Q: What is the target?

A: It is an Hpt domain-containing protein from an uncultured Sulfitobacter species, possibly just one domain of it. The binder is a nanobody. All structures and binding changes here are computed, not measured, with each variant judged by how a predictive model scores its interface.

Q: The target sequence is MKEPLEAAPEQSAVKAFSRMAPATVAEMLTIFPEEKLVDLVRKYVTDTSERLAKITEAGAAHDAKTIGEQAHSIKGSSLVLGFTDMAELARALEHRAREGQPCDDIISQIRSELADLVTCL
The starting nanobody is QVQLVESGGGLVQAGGSLRLSCAASGYTGSITFRGWYRQAPGKERELVAGILLGLDALYYADSVKGRFTISRDNAKNTVYLQMNSLKPEDTAVYYCAAYDQGRNPRLYWGQGTQVTVSS

Computed backbone of the complex, before any changes:
């Protein structure tokens, strides 16, 4: 008996794509093969984790400038991949850091969003 | 709108090298991807190498890994493709491309530059 000729696309689809804006997923897949887009999402997770670590250190040091710079970078990479919820959180963090406002609740939300995304990989 | 101009194509012997350049002009504020595609006669256009700008992530087709290097000069708004150890199967028209993720997302293309690799 022959194995199925093709697997359903849903089994190879990364759950992480469901957390991206649908239009962005469609457009990225016109540029990249699916497996390469998965690699880009994994890179995004790694880079964002490193930036959050820097933000945590900067918070302990009362270094609002570094928090703002890291938030700005998270916003940019989030917009490119269509992680719009993360982009909005990063924008809010950048704004609060610039204004000298408390950041801990937004940092926690960003960490939670990233953790959720990791479970989809 | 962005405009893209390629240069650097030509005829080269197998084993040789070429460097392609792609200068961008016009509005580039919503460009999220710069890359190189190629099209050989009778074949579909294929992505060869690319940069996803927001992530600084690089992409290479398996057929060119280790031989081609994409790089970027932000001051000149220019992307390069260094092509080493060229093979006859690399013969194609090479196009640079830019993806504009603005209000009307689309790929923009250069005019293409011929690369011919002789045995």
């Amino acid at each position: 008996m022959k194995e199925p000729l093709e697997a359903a696309p849903e089994q190879s689809a990364v759950k992480a794509f469901s957390r991206m804006a649908p239009a962005t997923v469609a457009e990225m897949l016109t540029i990249f093969p699916e497996e390469k887009l998965v690699d880009l999402v994994r890179k995004y997770v790694t880079d964002t984790s490193e930036r959050l670590a820097k933000i945590t250190e900067a918070g302990a040091a009362h270094d609002a400038k570094t928090i703002g710079e890291q938030a700005h970078s998270i916003k940019g990479s989030s917009l490119v991949l269509g992680f719009t919820d993360m982009a909005e959180l990063a924008r809010a963090l950048e704004h609060r850091a610039r204004e000298g406002q408390p950041c801990d609740d937004i940092i926690s939300q960003i960490r939670s969003e990233l953790a959720d995304l990791v479970t989809c990989l | 709108q962005v405009q893209l101009v390629e240069s650097g194509g030509g005829l080269v012997q197998a084993g040789g090298s070429l460097r392609l350049s792609c200068a961008a002009s016009g509005y580039t504020g919503s460009i999220t991807f710069r890359g190189w595609y190629r099209q050989a006669p009778g074949k579909e256009r294929e992505l060869v190498a690319g940069i996803l700008l927001g992530l600084d992530a690089l992409y290479y087709a398996d057929s060119v890994k280790g031989r081609f290097t994409i790089s970027r000069d932000n001051a000149k708004n220019t992307v390069y493709l260094q092509m080493n150890s060229l093979k006859p199967e690399d013969t194609a028209v090479y196009y640079c491309a830019a993806y504009d993720q603005g209000r009307n997302p689309r790929l923009y293309w250069g005019q293409g530059t011929q690369v011919t690799v002789s045995s």
Where is the site?

A: It is mostly helical, with hydrophobic target residues such as Met28, Ile31, Leu40, Val80, Leu81 and the loop residue Phe32, alongside charged Glu27, Lys36 and Lys43. Numbering is sequential along each chain, not by an antibody scheme. Each trial makes one substitution in the parent, the best design so far.

Q: What does Y59L do in CDR2?

A: Predicted affinity is higher, and this becomes the parent. Tyr59 lies against the target's Phe32, Pro33 and Lys36, whereas leucine meets Phe32 and Leu40. New hydrogen bonds link binder Tyr37 to the target's Ile31 backbone, and the binder's Tyr60 backbone to Lys36. The smaller side chain may let the surfaces settle closer.

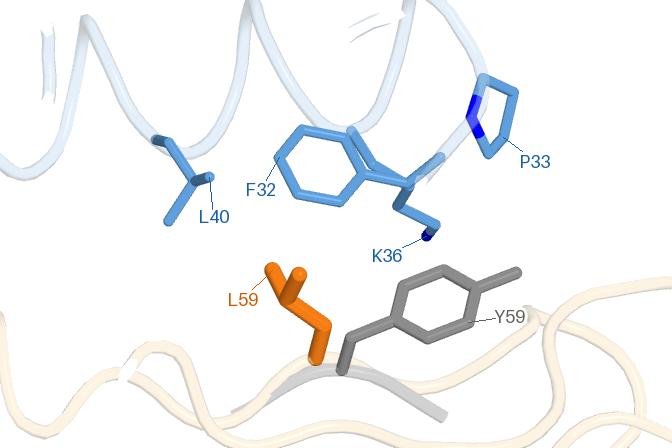
Y59L near Phe32, Pro33, Lys36 and Leu40, with the old side chain gray, the new one orange and target residues blue. In every panel, a dashed line is a polar contact in that particular model; a bond that most other predictions lack is treated as absent in the text.

Q: And Y99D, in CDR3?

A: The score is about level, so the parent stays. Tyr99 hydrogen-bonds to the target's Glu27 and rests against it and Ile31; aspartate makes no lasting contact. Binder Arg106 gains a salt bridge to Glu27, which may compensate.

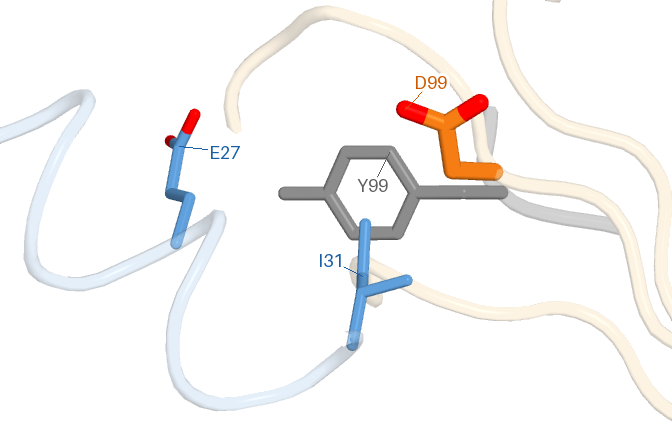
Y99D with the target's Glu27 and Ile31.

Q: What about Y99I?

A: It is far inferior by the score. The model cannot place this variant reliably, so its contacts are unknown. Branched isoleucine may be a poor substitute for the ring against the target's Glu27 and Ile31, though aspartate shows that a ring is not always required.

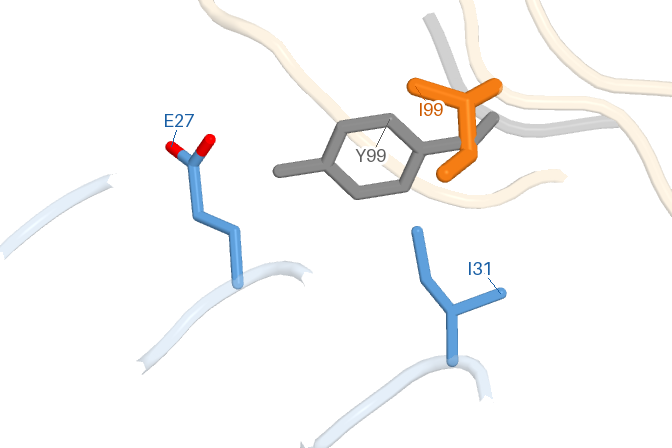
Y99I laid onto the parent's pose, beside the target's Glu27 and Ile31.

Q: How does F33Q fare in CDR1?

A: The modelled interaction gets much weaker, and the docking is uncertain. Binder Phe33 sits against the target's Ile31 and Phe32, a greasy surface that probably suits an aromatic ring better than a polar amide.

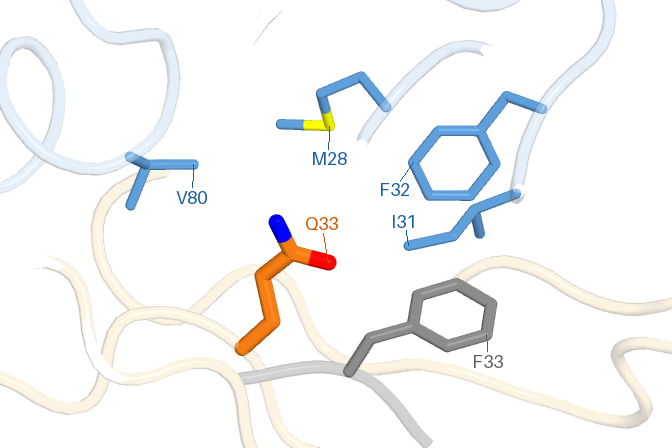
F33Q with the target's Met28, Ile31, Phe32 and Val80.

Q: What happens with L59W?

A: Predicted affinity is much lower, with no dependable binding arrangement. Leucine fits against the target's Phe32 and Leu40, and tryptophan is plausibly too bulky, consistent with leucine also outscoring tyrosine.

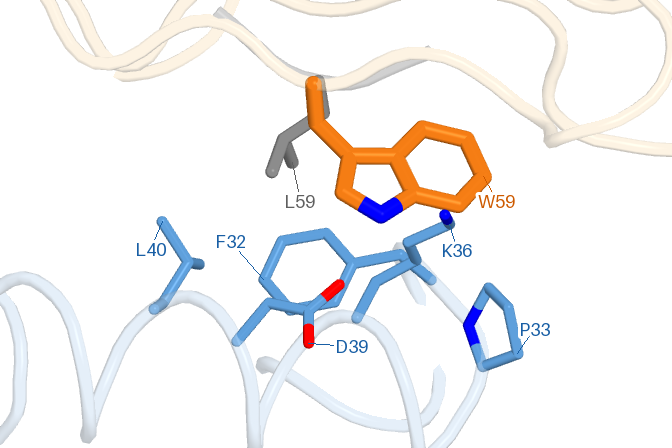
L59W laid onto the parent's pose, near the target's Phe32, Pro33, Lys36 and Leu40.

Q: And L55F, in CDR2?

A: The modelled interaction is essentially unchanged, so leucine stays. It contacts the target's Ser77, Val80 and Leu81. Phenylalanine gives up Val80 but reaches Leu40, Lys43, Tyr44 and Asp47, while binder Leu52 loses the target's Met28. The wider footprint brings no net gain.

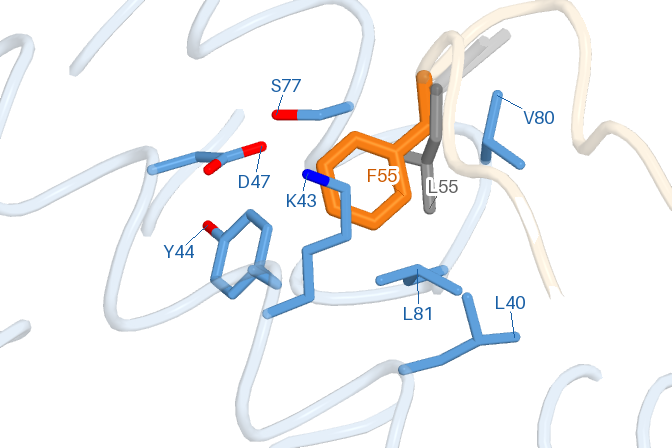
L55F among the target's Leu40, Lys43, Tyr44, Asp47, Ser77, Val80 and Leu81.

Q: What does Y99Q do?

A: Predicted affinity is far lower, and no trustworthy pose emerges. Glutamine can form hydrogen bonds, but apparently does not replace tyrosine against the target's Glu27 and Ile31. Why aspartate is tolerated instead remains unclear.

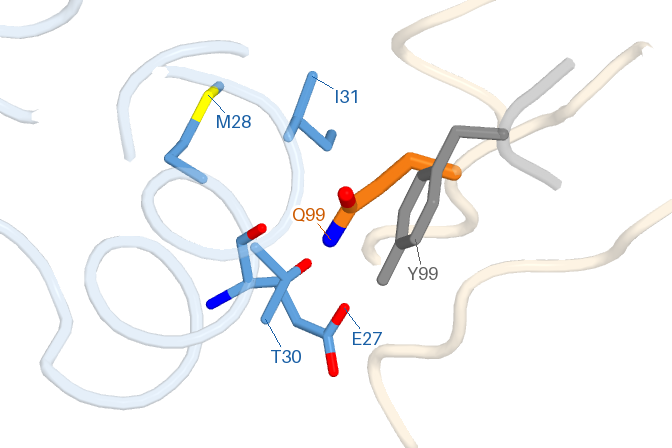
Y99Q with the target's Glu27, Met28, Thr30 and Ile31.

Q: How about G54Y, in CDR2?

A: By the score it is greatly inferior, and its placement is unreliable. Gly54 only grazes the target's Val80, and there may be no room for a large ring so near that helix.

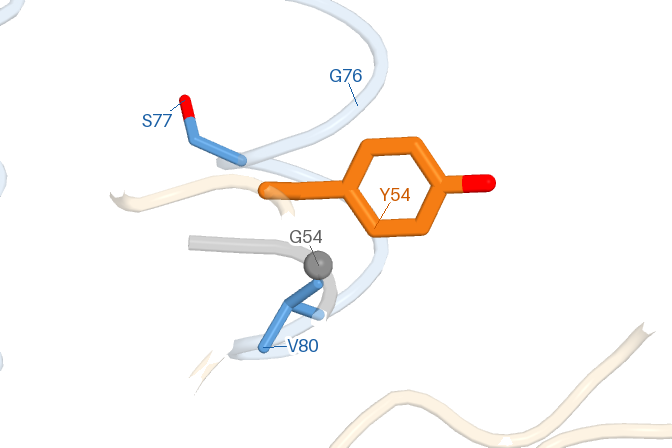
G54Y beside the target's Gly76, Ser77 and Val80.

Q: And L107F, in CDR3?

A: The modelled interaction gets weaker. Leucine just brushes the target's Thr30, while phenylalanine leans on Ile31. Other contacts appear, including a hydrogen bond from binder Gln101 to the target's Leu79 backbone, and binder Leu52 loses Met28. These shifts do not clearly explain the decline.

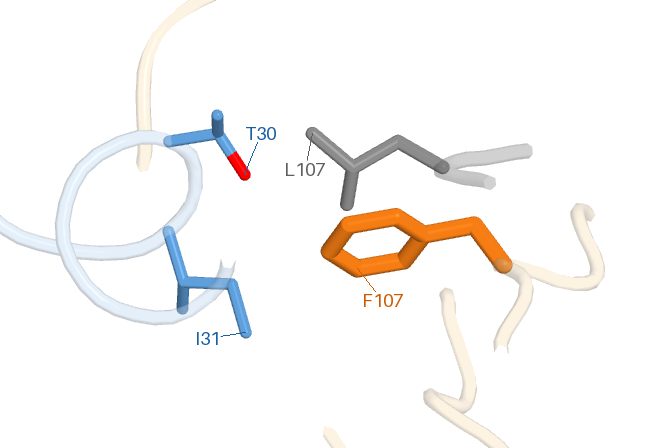
L107F with the target's Thr30 and Ile31.

Q: What comes of F33N?

A: Predicted affinity is again much lower, without a credible pose. Like glutamine, asparagine probably cannot cover the target's hydrophobic Ile31 and Phe32 as the ring does.

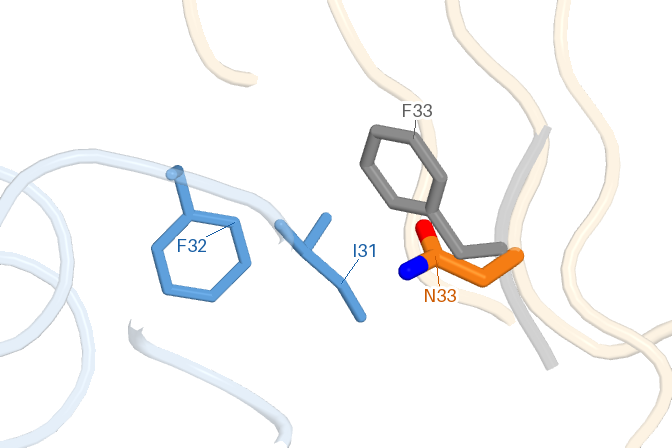
F33N laid onto the parent's pose, next to the target's Ile31 and Phe32.

Q: What does Q101R do in CDR3?

A: The modelled interaction gets much stronger, and this is the new parent. Glutamine hydrogen-bonds to the target's Glu27. Arginine forms a salt bridge with it, hydrogen-bonds to the backbone of Leu79 and Val80, and lies along Val80. Its length and positive charge seem to let it tie both parts of the site together.

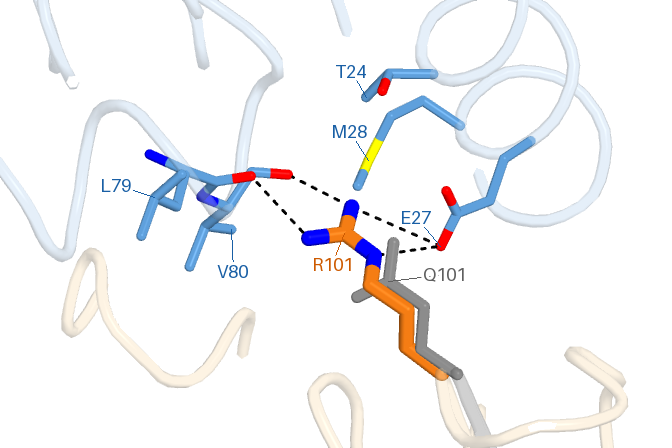
Q101R with the target's Thr24, Glu27, Met28, Leu79 and Val80.

Q: And R101F?

A: That is far inferior by the score. Phenylalanine only skims the target's Glu27, and the salt bridge and backbone hydrogen bonds vanish. Binder Leu47 and Leu52 also lose the target's Phe32. Bulk apparently cannot replace arginine's polar interactions.

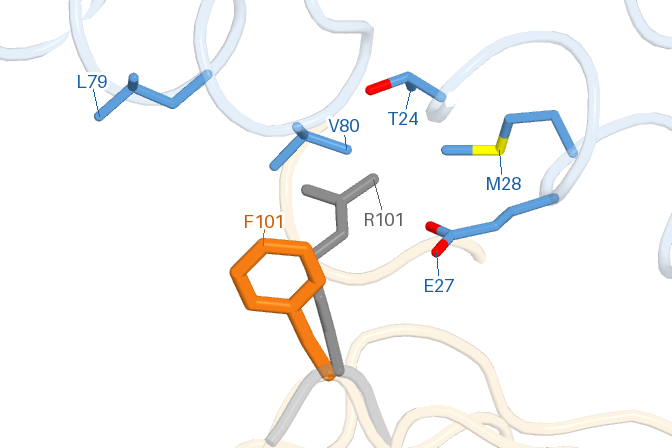
R101F with the target's Thr24, Glu27, Met28, Leu79 and Val80.

Q: How does F33I fare?

A: Predicted affinity is much lower. Isoleucine keeps the target's Ile31 and Phe32 and adds Met28, although binder Leu52 loses Phe32. Taken with the amide variants, this suggests that the ring's size and flat shape matter as well as its hydrophobicity.

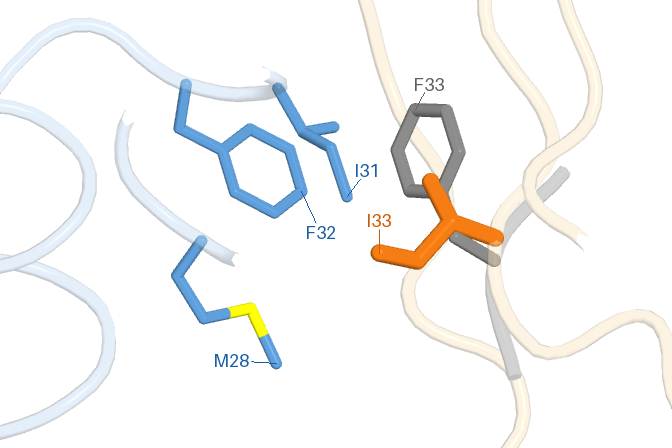
F33I against the target's Met28, Ile31 and Phe32.

Q: What about T32I, in CDR1?

A: It is superior by the score and is carried forward. In the parent, binder Thr32 has no consistent contact; isoleucine lightly touches the target's Met28. A nonpolar neighbour may suit methionine, but so faint a contact hardly explains the gain.

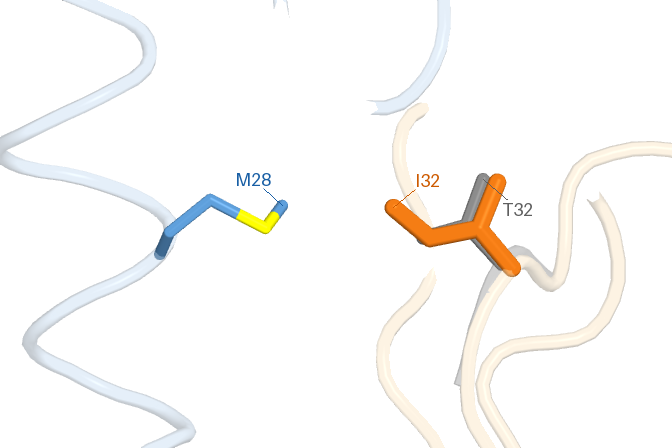
T32I near the target's Met28.

Q: And D56W, in CDR2?

A: Predicted affinity holds about steady, so aspartate remains. Both side chains make only glancing contact with the target's Lys43, suggesting a peripheral position.

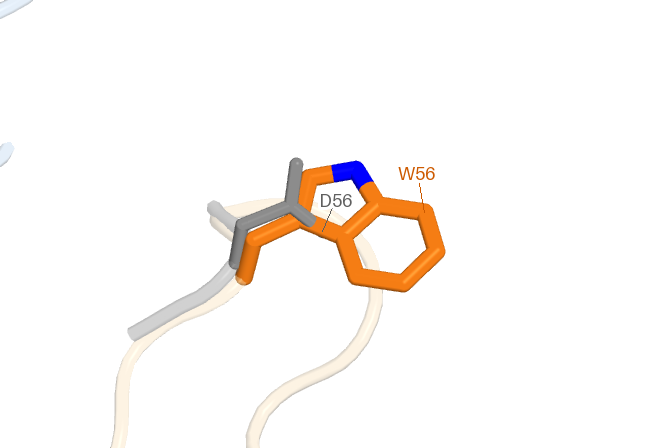
D56W, with no target residue close enough to be drawn.

Q: What does G54A do?

A: The score hardly moves, and glycine is kept. Glycine brushes the target's Ser77 and Val80; alanine sits more firmly on Val80, while binder Leu47 loses the target's Phe32. There seems to be room for a methyl group, though not for tyrosine.

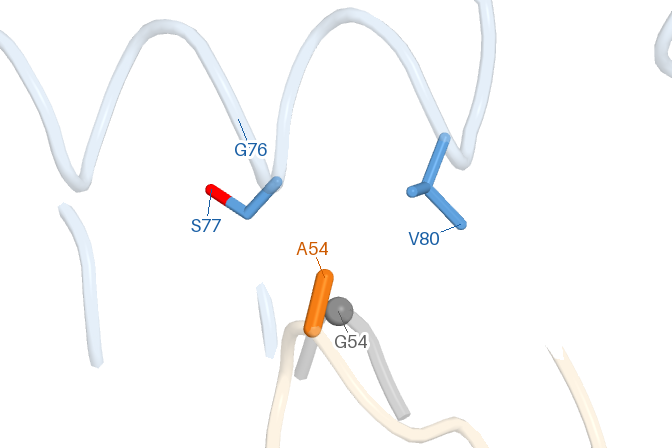
G54A beside the target's Gly76, Ser77 and Val80.

Q: How about Y99F?

A: The modelled interaction stays much the same, and the parent stands. Phenylalanine loses the hydrogen bond to the target's Glu27 but still rests against Glu27 and Ile31. The hydroxyl looks dispensable, at least with binder Arg101 present.

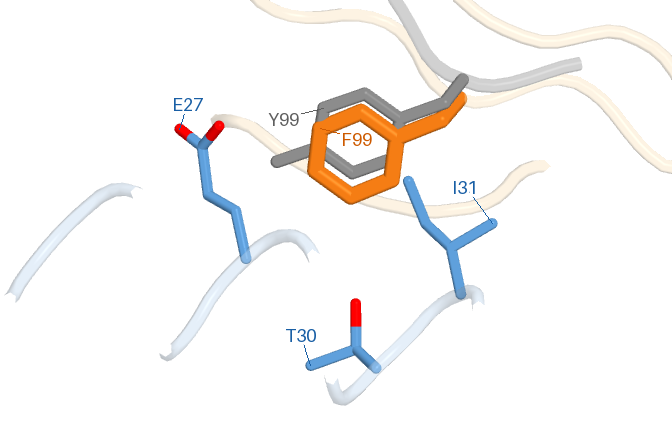
Y99F with the target's Glu27, Thr30 and Ile31.

Q: And L55N?

A: Predicted affinity is lower. In this parent, leucine touches the target's Tyr44, Ser77, Val80 and Leu81, of which asparagine keeps only Ser77. Since phenylalanine is tolerated, this patch seems to prefer a sizeable hydrophobic side chain.

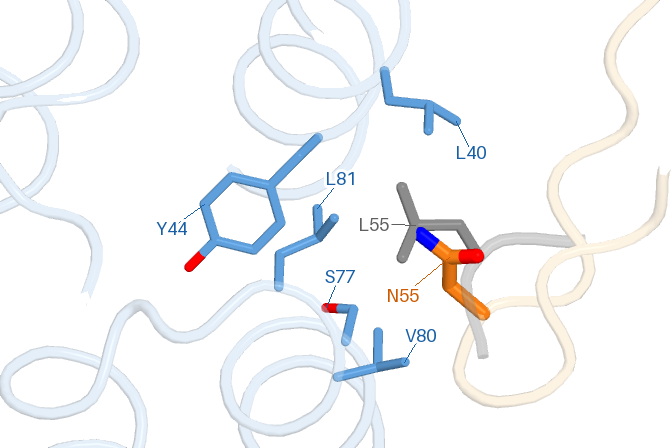
L55N among the target's Leu40, Tyr44, Ser77, Val80 and Leu81.

Q: Which design is best overall?

A: The one combining Y59L, Q101R and T32I. Its interface is confidently modelled, and its predicted affinity is far higher than at the start. Its sequence is QVQLVESGGGLVQAGGSLRLSCAASGYTGSIIFRGWYRQAPGKERELVAGILLGLDALLYADSVKGRFTISRDNAKNTVYLQMNSLKPEDTAVYYCAAYDRGRNPRLYWGQGTQVTVSS

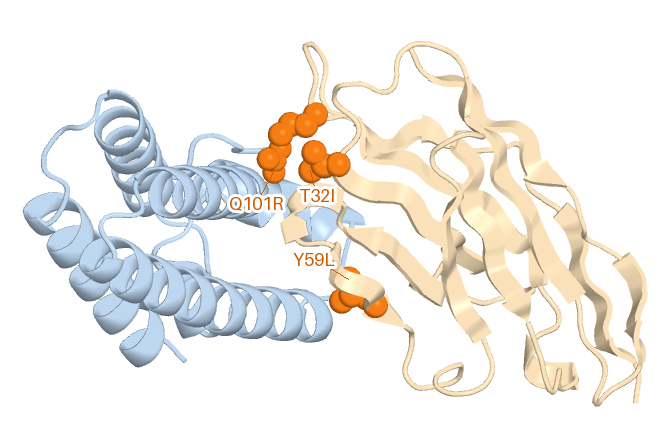
The final complex, with the target pale blue, the binder pale orange and side chains that differ from the start as orange spheres.

Q: What does this target want from a binder?

A: The predictions favor a hydrophobic core with polar anchors. On the binder, that means phenylalanine at 33 against the target's Ile31 and Phe32, leucine at 59 against Phe32 and Leu40, and leucine or phenylalanine at 55 near Tyr44 and Leu81. Arginine at 101 links the target's Glu27 to the backbone of Leu79 and Val80. Tyrosine or phenylalanine suits 99, where aspartate is also tolerated before Arg101 is added, and isoleucine is preferred to threonine at 32.

Binder Leu47 and Leu52 extend the core, while Tyr37, Tyr60 and Asp62 add polar links to the target's Ile31 backbone and Lys36, though no trial tests these positions.

The predictions disfavor large rings at 54 and 59, amides or isoleucine at 33, isoleucine or glutamine at 99, asparagine at 55, and phenylalanine at 101 or 107. Extra contacts alone do not ensure higher predicted affinity.